# Design review: a nanobody against a Thermoplasmata methyltransferase

The target was a class I SAM-dependent methyltransferase from Thermoplasmata, and the binder was a nanobody (VHH).

Target sequence: MKESLYDIDVIHQRDMMFKKALDQLYNIYEIIFTNISFFAWLYMKFHEPSVKKEINFADIKKSDNVLHIGCGAIPYSLIIFSKDTQAQITGIDNQPQSITKAKKFIGDNKNIHIEQASGETYDVSPFDVILISYGVGDIEAVLKNTLNHLKKNGKIILRKPMTETTKYIDSVIKQHSIKKQKLLLSQESYLLMKQ

Starting design: QVQLVESGGGLVQAEGSLRLSCLVSGDYADDDAKGWYRQAPGKQREFVARIVTESFITYADSVRGRFTISKDNSKKTLYLQMGSLQPEDTAVYYCRLNAGAAYWGQGTQVTVSS

Computed backbone of the complex, before any changes:
């Protein structure tokens, strides 16, 4: 097989184009990953005042075992709870992709445990304080499970949009709510206790 | 498929000690939450202790300071060391594993005589 100077030049030029394409892909990936991480951090900082208000209004202490049902892929509440209270924090979400991302976001934090589970059937009896996010699928089933198995003197923080409710949720709030507060982005929290 | 088998129950005098074991067969992840529960005659099942890691342990108020939960991941075994036992600790003791779903053992009887 005979190679000419023209053939060598064509191979070299193709290799240079391939390298440039790889460099562009790495640059695009780095920009996306950096921007995603920055927006996740900004999202956490934006919500931090609201989470601190929930910590104070539920009087969460280091000795409490805390559960967050519906912790999501960016579990900012777990980080803020851990940092501000030093309590043992468990986060659950039923979406495996959310759990994978949440574990990466948390990293090696010895006070935080994250697992895939459904709030409709999860054993809540070990926990002193339970935070429930509204977007957990069947919120009414989660509330029923939680109220039926909540320990004595246990607390539920129900975090929901101000405009989102059902007859069942209204009845739970009427029967069990002892405190209410407004949060950012038209959210509100109710502190529920079993009477 | 996960199966849990408790052992180590029996009759013991008040102020005595007993160690329960729970052997897990099947899927066992080191970081899955594991626990002990108990049910006294005529009462509802109640939480006793839960372990995720050696630094992430929870006890019911009624047993704190008297009971110690531990595990040996290499043996897929959960333990409950019970000390200063009282007649009100009389119950069937169950181990539980949370691995996507809840798994329960068949229970082991602990009877504390006065």
């Amino acid at each position: 097989m005979k190679e000419s100077l023209y053939d060598i030049d064509v191979i070299h030029q193709r290799d240079m184009m391939f390298k440039k394409a790889l460099d562009q892909l790495y640059n695009i990936y780095e920009i996306i990953f950096t921007n995603i991480s920055f927006f996740a951090w900004l999202y956490m900082k934006f919500h931090e005042p609201s989470v601190k208000k929930e910590i104070n209004f539920a009087d969460i202490k280091k000795s409490d075992n805390v559960l967050h049902i519906g912790c999501g892929a960016i579990p900012y509440s777990l980080i803020i709870f851990s940092k501000d209270t030093q309590a043992q924090i468990t986060g659950i979400d039923n979406q495996p992709q959310s759990i994978t991302k949440a574990k990466k976001f948390i990293g090696d934090n010895k006070n935080i445990h994250i697992e895939q589970a459904s709030g409709e059937t999860y054993d809540v009896s070990p926990f002193d304080v339970i935070l429930i996010s509204y977007g957990v699928g069947d919120i009414e089933a989660v509330l029923k499970n939680t109220l039926n198995h909540l320990k004595k003197n246990g607390k539920i923080i129900l975090r929901k949009p101000m405009t989102e409710t059902t007859k069942y949720i209204d009845s739970v709030i009427k029967q069990h709510s002892i405190k209410k507060q407004k949060l950012l982005l038209s959210q509100e929290s109710y502190l529920l206790m079993k009477q | 498929q996960v199966q849990l088998v408790e052992s180590g129950g029996g009759l013991v005098q008040a102020e005595g000690s007993l160690r329960l074991s729970c052997l897990v067969s099947g899927d066992y992840a080191d970081d899955d939450a594991k626990g002990w529960y108990r049910q006294a005659p005529g009462k509802q099942r109640e939480f006793v202790a839960r372990i995720v890691t050696e630094s992430f342990i929870t006890y019911a108020d009624s047993v704190r300071g008297r009971f110690t939960i531990s595990k040996d991941n290499s043996k897929k075994t959960l333990y409950l060391q019970m000390g200063s036992l009282q007649p009100e600790d009389t119950a069937v003791y169950y181990c539980r594993l949370n691995a996507g779903a809840a798994y329960w053992g068949q229970g082991t009887q602990v009877t504390v005589s006065s």

The site combined strand residues of the target, including Asn65, Gln88 to Thr90, His113 and Glu115, with loops carrying Asn111, Asp123, Pro126 and Phe127. Numbering is sequential along each chain and follows no antibody scheme. All complexes were modeled, so the outcomes drawn from them are predictions, not measurements.

The starting design, the first lead, met this surface with CDR2, CDR3 and the framework residues Tyr37 and Phe47. Each step made substitutions in the current lead, the best binder so far.

## 1. E54D

Glu54, in the binder's CDR2, had no stable contact with the target. Shortening it to aspartate left predicted binding essentially unchanged, and the starting design was kept. Asp54 found no partner either, which probably explains the indifference, although binder Thr58 gained a hydrogen bond to target Gln88.

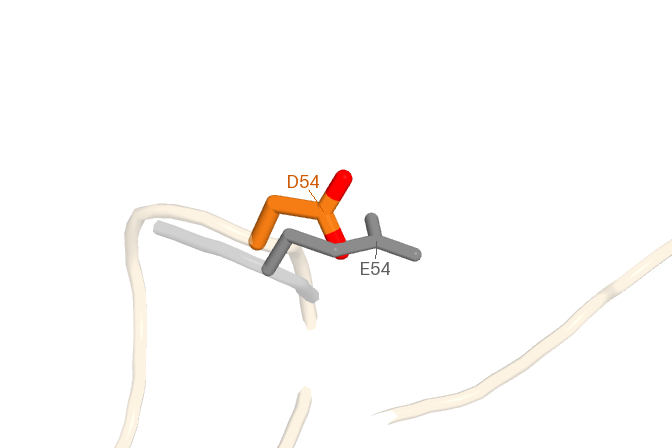
E54D, with the old side chain gray and the new one orange; target residues, blue in other close-ups, are too distant to appear. Dashes in these pictures mark polar contacts in a single prediction; a bond that most other predictions lack is treated as absent in the text.

## 2. T58F + N98D

Binder Thr58 lay against target Asn65 and hydrogen-bonded to it, while Asn98 in CDR3 hydrogen-bonded to target Glu115. The calculation disfavored the pair, and it was dropped. Phe58 packed against target Asn65, Pro126 and Phe127, but Asp98 put a negative charge beside Glu115. Repulsion was a plausible cause, though bulk at position 58 may also have mattered.

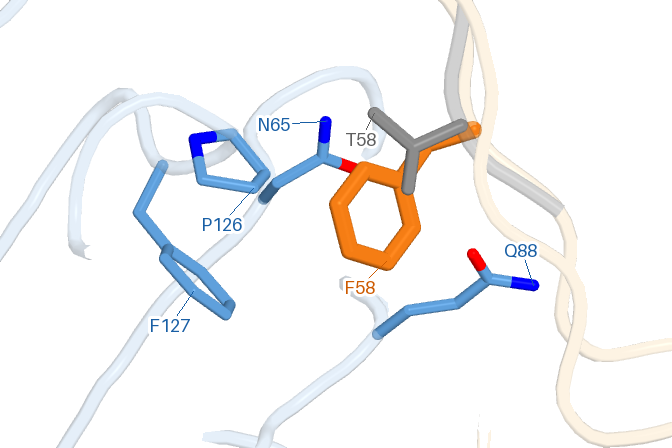
T58F beside target Asn65, Gln88, Pro126 and Phe127.

## 3. I57N + A99R

Ile57 in CDR2 only grazed target Gln88, and Ala99 in CDR3 had no lasting partner. Predicted affinity rose, making this variant the current lead. Asn57 formed a backbone hydrogen bond to Gln88, whereas Arg99 made no persistent contact. The bond may have helped, but the two substitutions were not tested separately here.

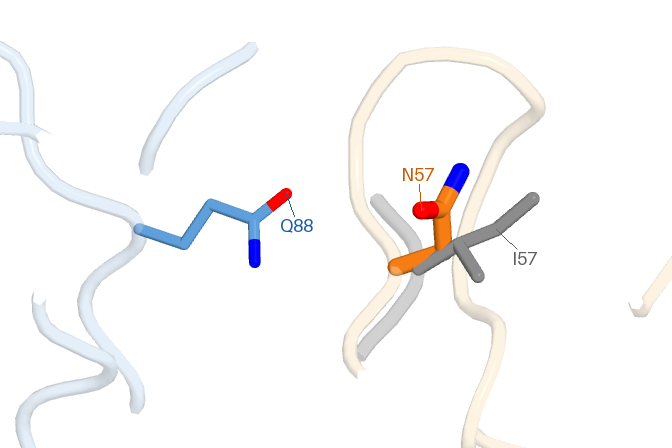
I57N beside target Gln88.

## 4. D31Q + S55D

Asp31 in CDR1 brushed target His113, and Ser55 in CDR2 brushed target Gln88. Together the substitutions were predicted to impair binding, and neither was retained. Gln31 lightly touched target Lys103 and His113, and Asp55 stayed at the edge of Gln88. Such marginal contacts did not explain the loss.

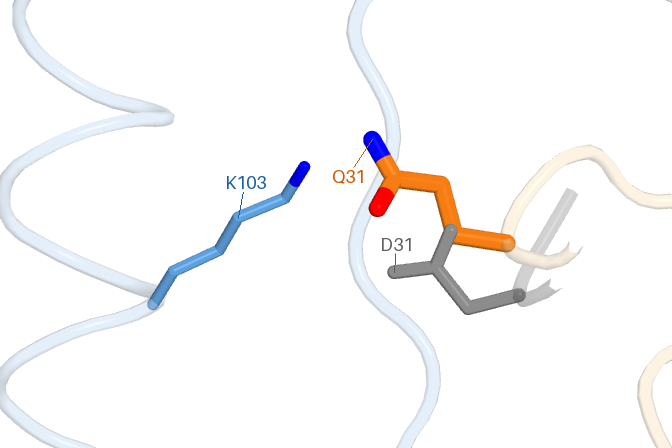
D31Q near target Lys103.

## 5. S55T + T58S + N98S

In the current lead, Ser55 skimmed target Gln88, Thr58 rested on target Asn65, and Asn98 hydrogen-bonded to target Glu115. By the model, the variant was more likely to bind, and all three substitutions were carried forward.

Thr55 remained peripheral, Ser58 lightly touched target Asn65, Gln88 and Pro126, and Ser98 preserved the Glu115 bond. Small hydroxyl side chains may have fitted more easily at 58 and 98, but no single substitution could be credited.

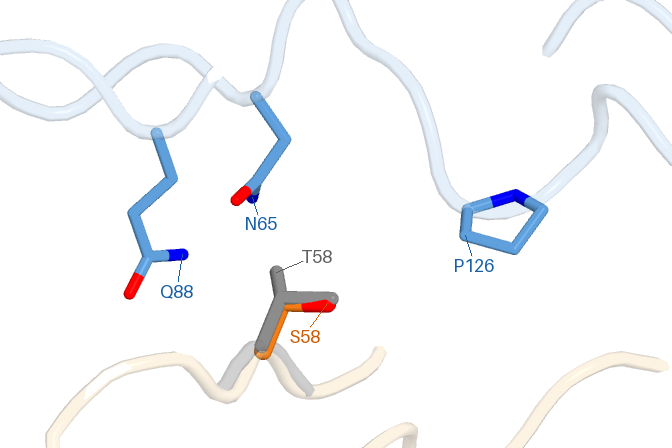
T58S with target Asn65, Gln88 and Pro126.

## 6. D31H + R50K

Binder Asp31 scarcely reached target His113, whereas Arg50 in CDR2 hydrogen-bonded to target Thr90 and lay across Pro126 and Phe127. The result was a large predicted loss, and the current lead stood. The variant could not be placed reliably on the target. Lysine keeps arginine's charge but lacks its flat guanidinium group, a possible explanation, although His31 could not be excluded.

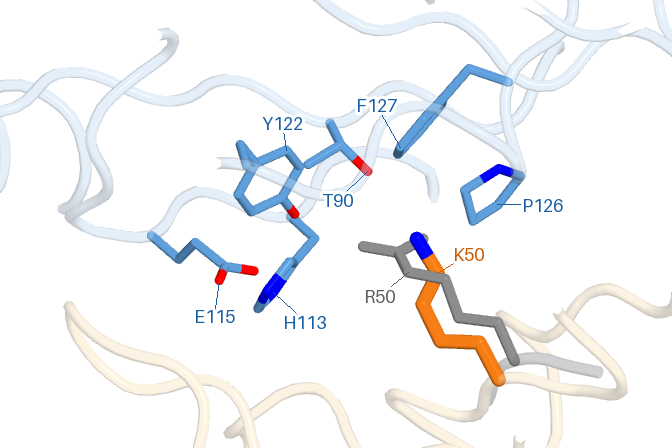
R50K among target Thr90, His113, Glu115, Tyr122, Pro126 and Phe127.

## 7. R50K + V52A + S98H

Binder Arg50 engaged target Thr90, Pro126 and Phe127, while binder Val52 leaned on target His113 and binder Ser98 bonded to target Glu115. Predicted affinity fell sharply, and the set was discarded. No dependable binding geometry emerged. Each substitution altered an interface residue, so the damage may have been cumulative.

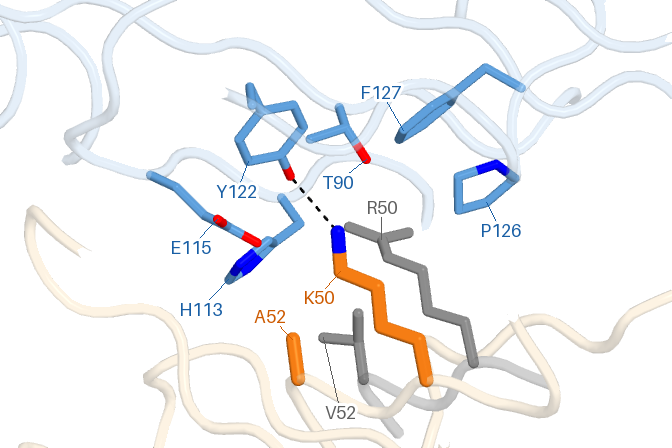
R50K + V52A near target Thr90, His113, Glu115, Pro126 and Phe127.

## 8. N57I

This step restored isoleucine at binder position 57, where asparagine made a backbone hydrogen bond to target Gln88. The calculation showed no clear preference, so Asn57 stayed. Ile57 made the same bond, suggesting that it did not depend on the side chain in this background. That cast doubt on I57N as the source of the predicted gain in step 3.

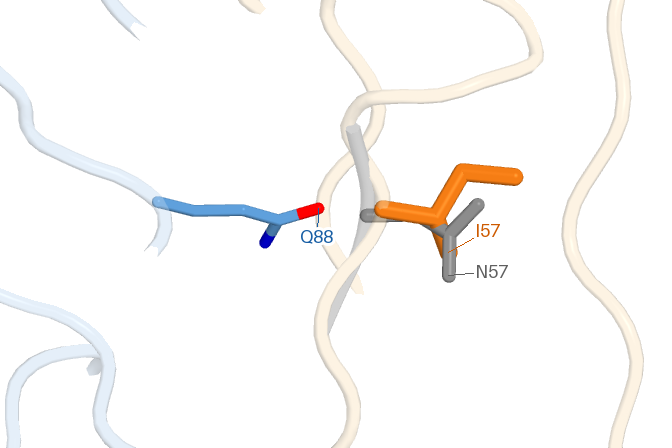
N57I next to target Gln88.

## 9. F56Y

Phe56 in CDR2 nestled among target Gln88, Ile89, Asn111, Ile112 and His113. Adding a hydroxyl to its ring was strongly disfavored by the calculation, and phenylalanine was retained.

Tyr56 hydrogen-bonded to target Asn65 and Thr90 but no longer packed against Asn111 or Ile112. Binder Ser58 gained a bond to Asn65, while binder Asn57 lost its backbone bond to Gln88. Satisfying the hydroxyl probably shifted the ring and the neighboring backbone, at a cost the new hydrogen bonds did not repay.

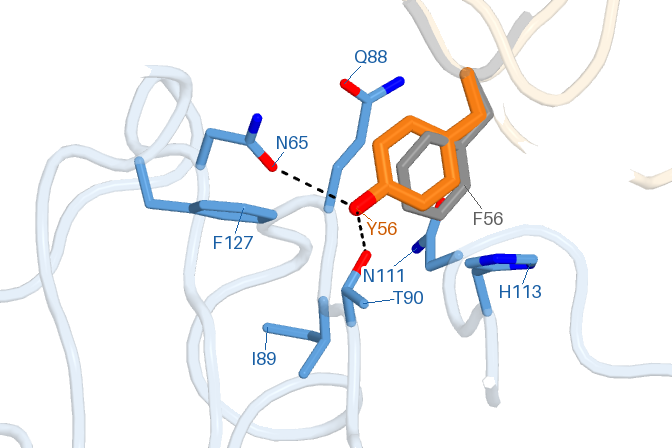
F56Y among target Asn65, Gln88, Ile89, Thr90, Asn111 and His113.

## 10. R50E + F56I

Binder Arg50 spanned target Thr90, Pro126 and Phe127, and binder Phe56 covered the patch around target Ile89 and Ile112. The model found this variant far less likely to bind, and it was set aside. Its position was too uncertain to assign contacts. Charge reversal at 50 and loss of the ring at 56 could each have been responsible.

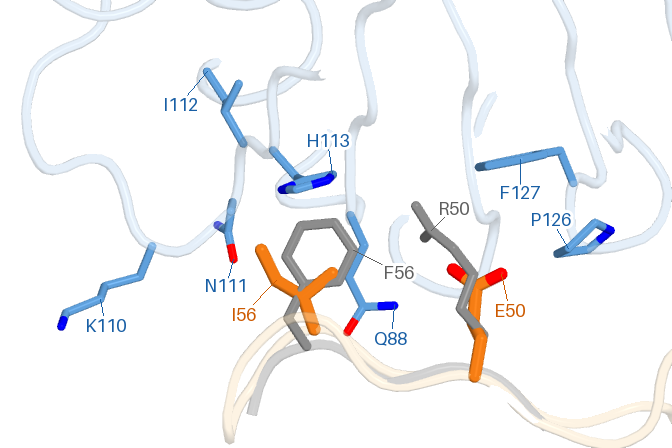
R50E + F56I, overlaid on the earlier design's pose, with target Gln88, Asn111, Ile112, His113, Pro126 and Phe127.

## 11. S58W

Binder Ser58 made only glancing contact with target Asn65, Gln88 and Pro126. Tryptophan was predicted to impair binding severely, so serine remained. Trp58 pressed against Asn65 and hydrogen-bonded to the Pro126 backbone, but binder Arg50 lost its packing against target Pro126 and Phe127. The bulky indole apparently displaced a more valuable neighbor.

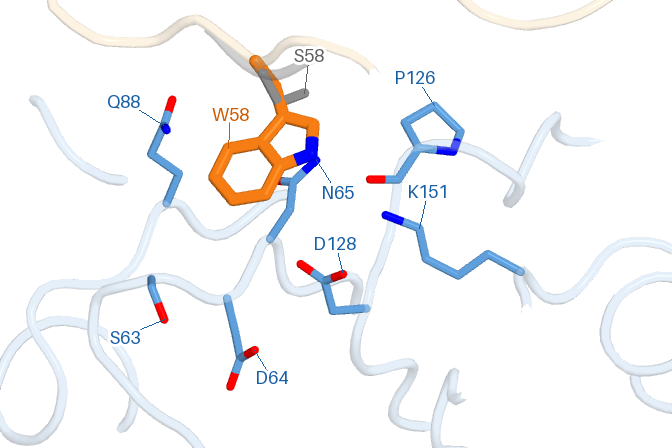
S58W with nearby target residues, including Asn65, Gln88 and Pro126.

## 12. R96S

Arg96 in CDR3 had formed a salt bridge with target Asp123 in the starting design, but hardly touched it in the current lead. Serine brought a predicted gain, and this variant became the current lead. Ser96 had no consistent target contact, so the contacts did not explain the result. One possibility was that a long, charged side chain had been costly to accommodate once poorly paired.

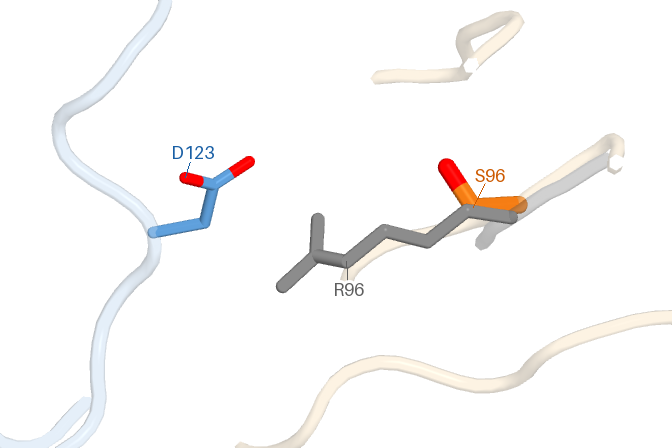
R96S near target Asp123.

## 13. D31E + R50K

Binder Asp31 sat at the fringe of target His113, and binder Arg50 still contacted target Thr90, Pro126 and Phe127. Predicted affinity fell steeply, leaving the current lead in place. Glu31 grazed His113 as before, while Lys50 traded arginine's contacts for a hydrogen bond to target Tyr122. This suggested that positive charge alone was insufficient at 50, though R50K was not isolated.

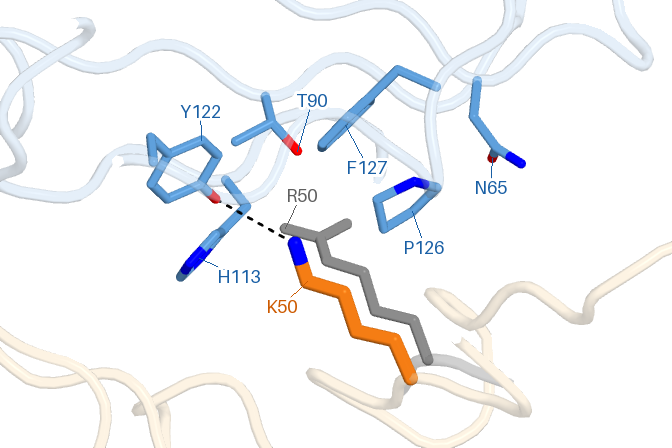
R50K with target Asn65, Thr90, His113, Tyr122, Pro126 and Phe127.

## 14. R50H + F56Q + G100L

Binder Arg50 and Phe56 occupied their patches around target Pro126 and Ile112, and Gly100 in CDR3 shared a backbone-to-backbone hydrogen bond with target Gln116. The calculation heavily disfavored the combination, which was not kept. No trustworthy complex was obtained. Lost CDR2 packing may have sufficed, and leucine may also have restricted a backbone shape that glycine allowed.

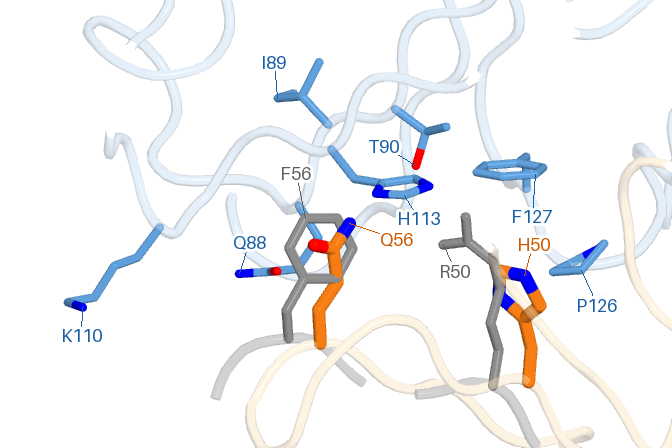
R50H + F56Q among target Gln88, Ile89, Thr90, His113, Pro126 and Phe127.

## 15. T55Q + F56Q + N57Q

These CDR2 residues all met target Gln88: Thr55 faintly, Phe56 as part of its broad packing surface, and Asn57 through a backbone hydrogen bond. A large predicted loss followed, and the current lead was retained.

Gln55 gained a backbone bond to Gln88 as Gln57 lost one. Gln56 lay against target Gln88 and Asn111 and bonded to the latter's backbone, but left Ile89, Ile112 and His113. A flexible amide probably could not replace the ring's nonpolar surface, although the neighboring substitutions may have contributed.

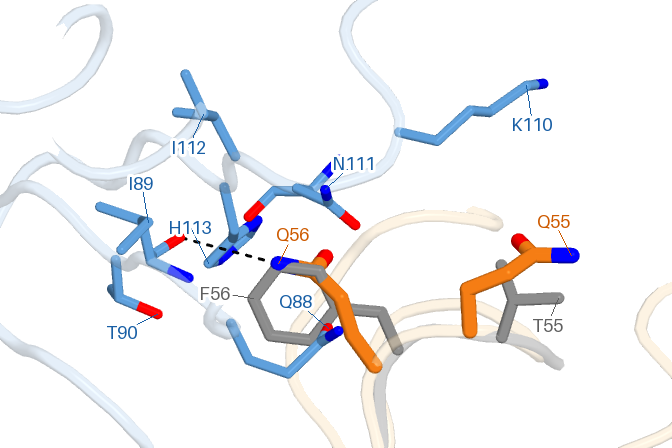
T55Q + F56Q beside target Gln88, Ile89, Asn111, Ile112 and His113.

## The final design and what the predictions favored

The best design came from step 12 and carried S55T + I57N + T58S + R96S + N98S + A99R. The calculation strongly favored it over the start, and its interface was modeled with confidence.

Final design: QVQLVESGGGLVQAEGSLRLSCLVSGDYADDDAKGWYRQAPGKQREFVARIVTETFNSYADSVRGRFTISKDNSKKTLYLQMGSLQPEDTAVYYCSLSRGAAYWGQGTQVTVSS

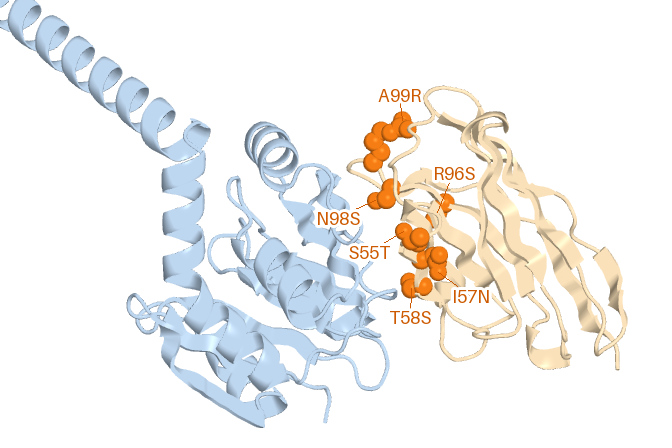
The final complex, with the target pale blue, the binder pale orange and side chains that differ from the start as orange spheres.

The predictions favored an interface built around binder Phe56 and Arg50. Phenylalanine suited the target patch of Gln88, Ile89 and Asn111 to His113, where even tyrosine fared poorly. Arginine combined a hydrogen bond to target Thr90 with packing against Pro126 and Phe127. Every variant lacking it suffered a large predicted loss, though all carried other substitutions.

Around that core, binder Tyr37 hydrogen-bonded to target Asp123, binder Phe47 covered target Ser125 and Pro126, and binder Val52 met target His113. Backbone hydrogen bonds linked binder Asn57 and Gly100 to target Gln88 and Gln116, respectively. Of these positions, only 57 was varied alone, and it accepted isoleucine too.

The favored designs had small, neutral side chains at binder positions 58 and 96, and an uncharged hydrogen-bond donor at 98 facing target Glu115. The predictions argued against bulk at 58, more tentatively against an acid at 98, and against new hydrogen bonds gained at the expense of packing by Phe56 or Arg50.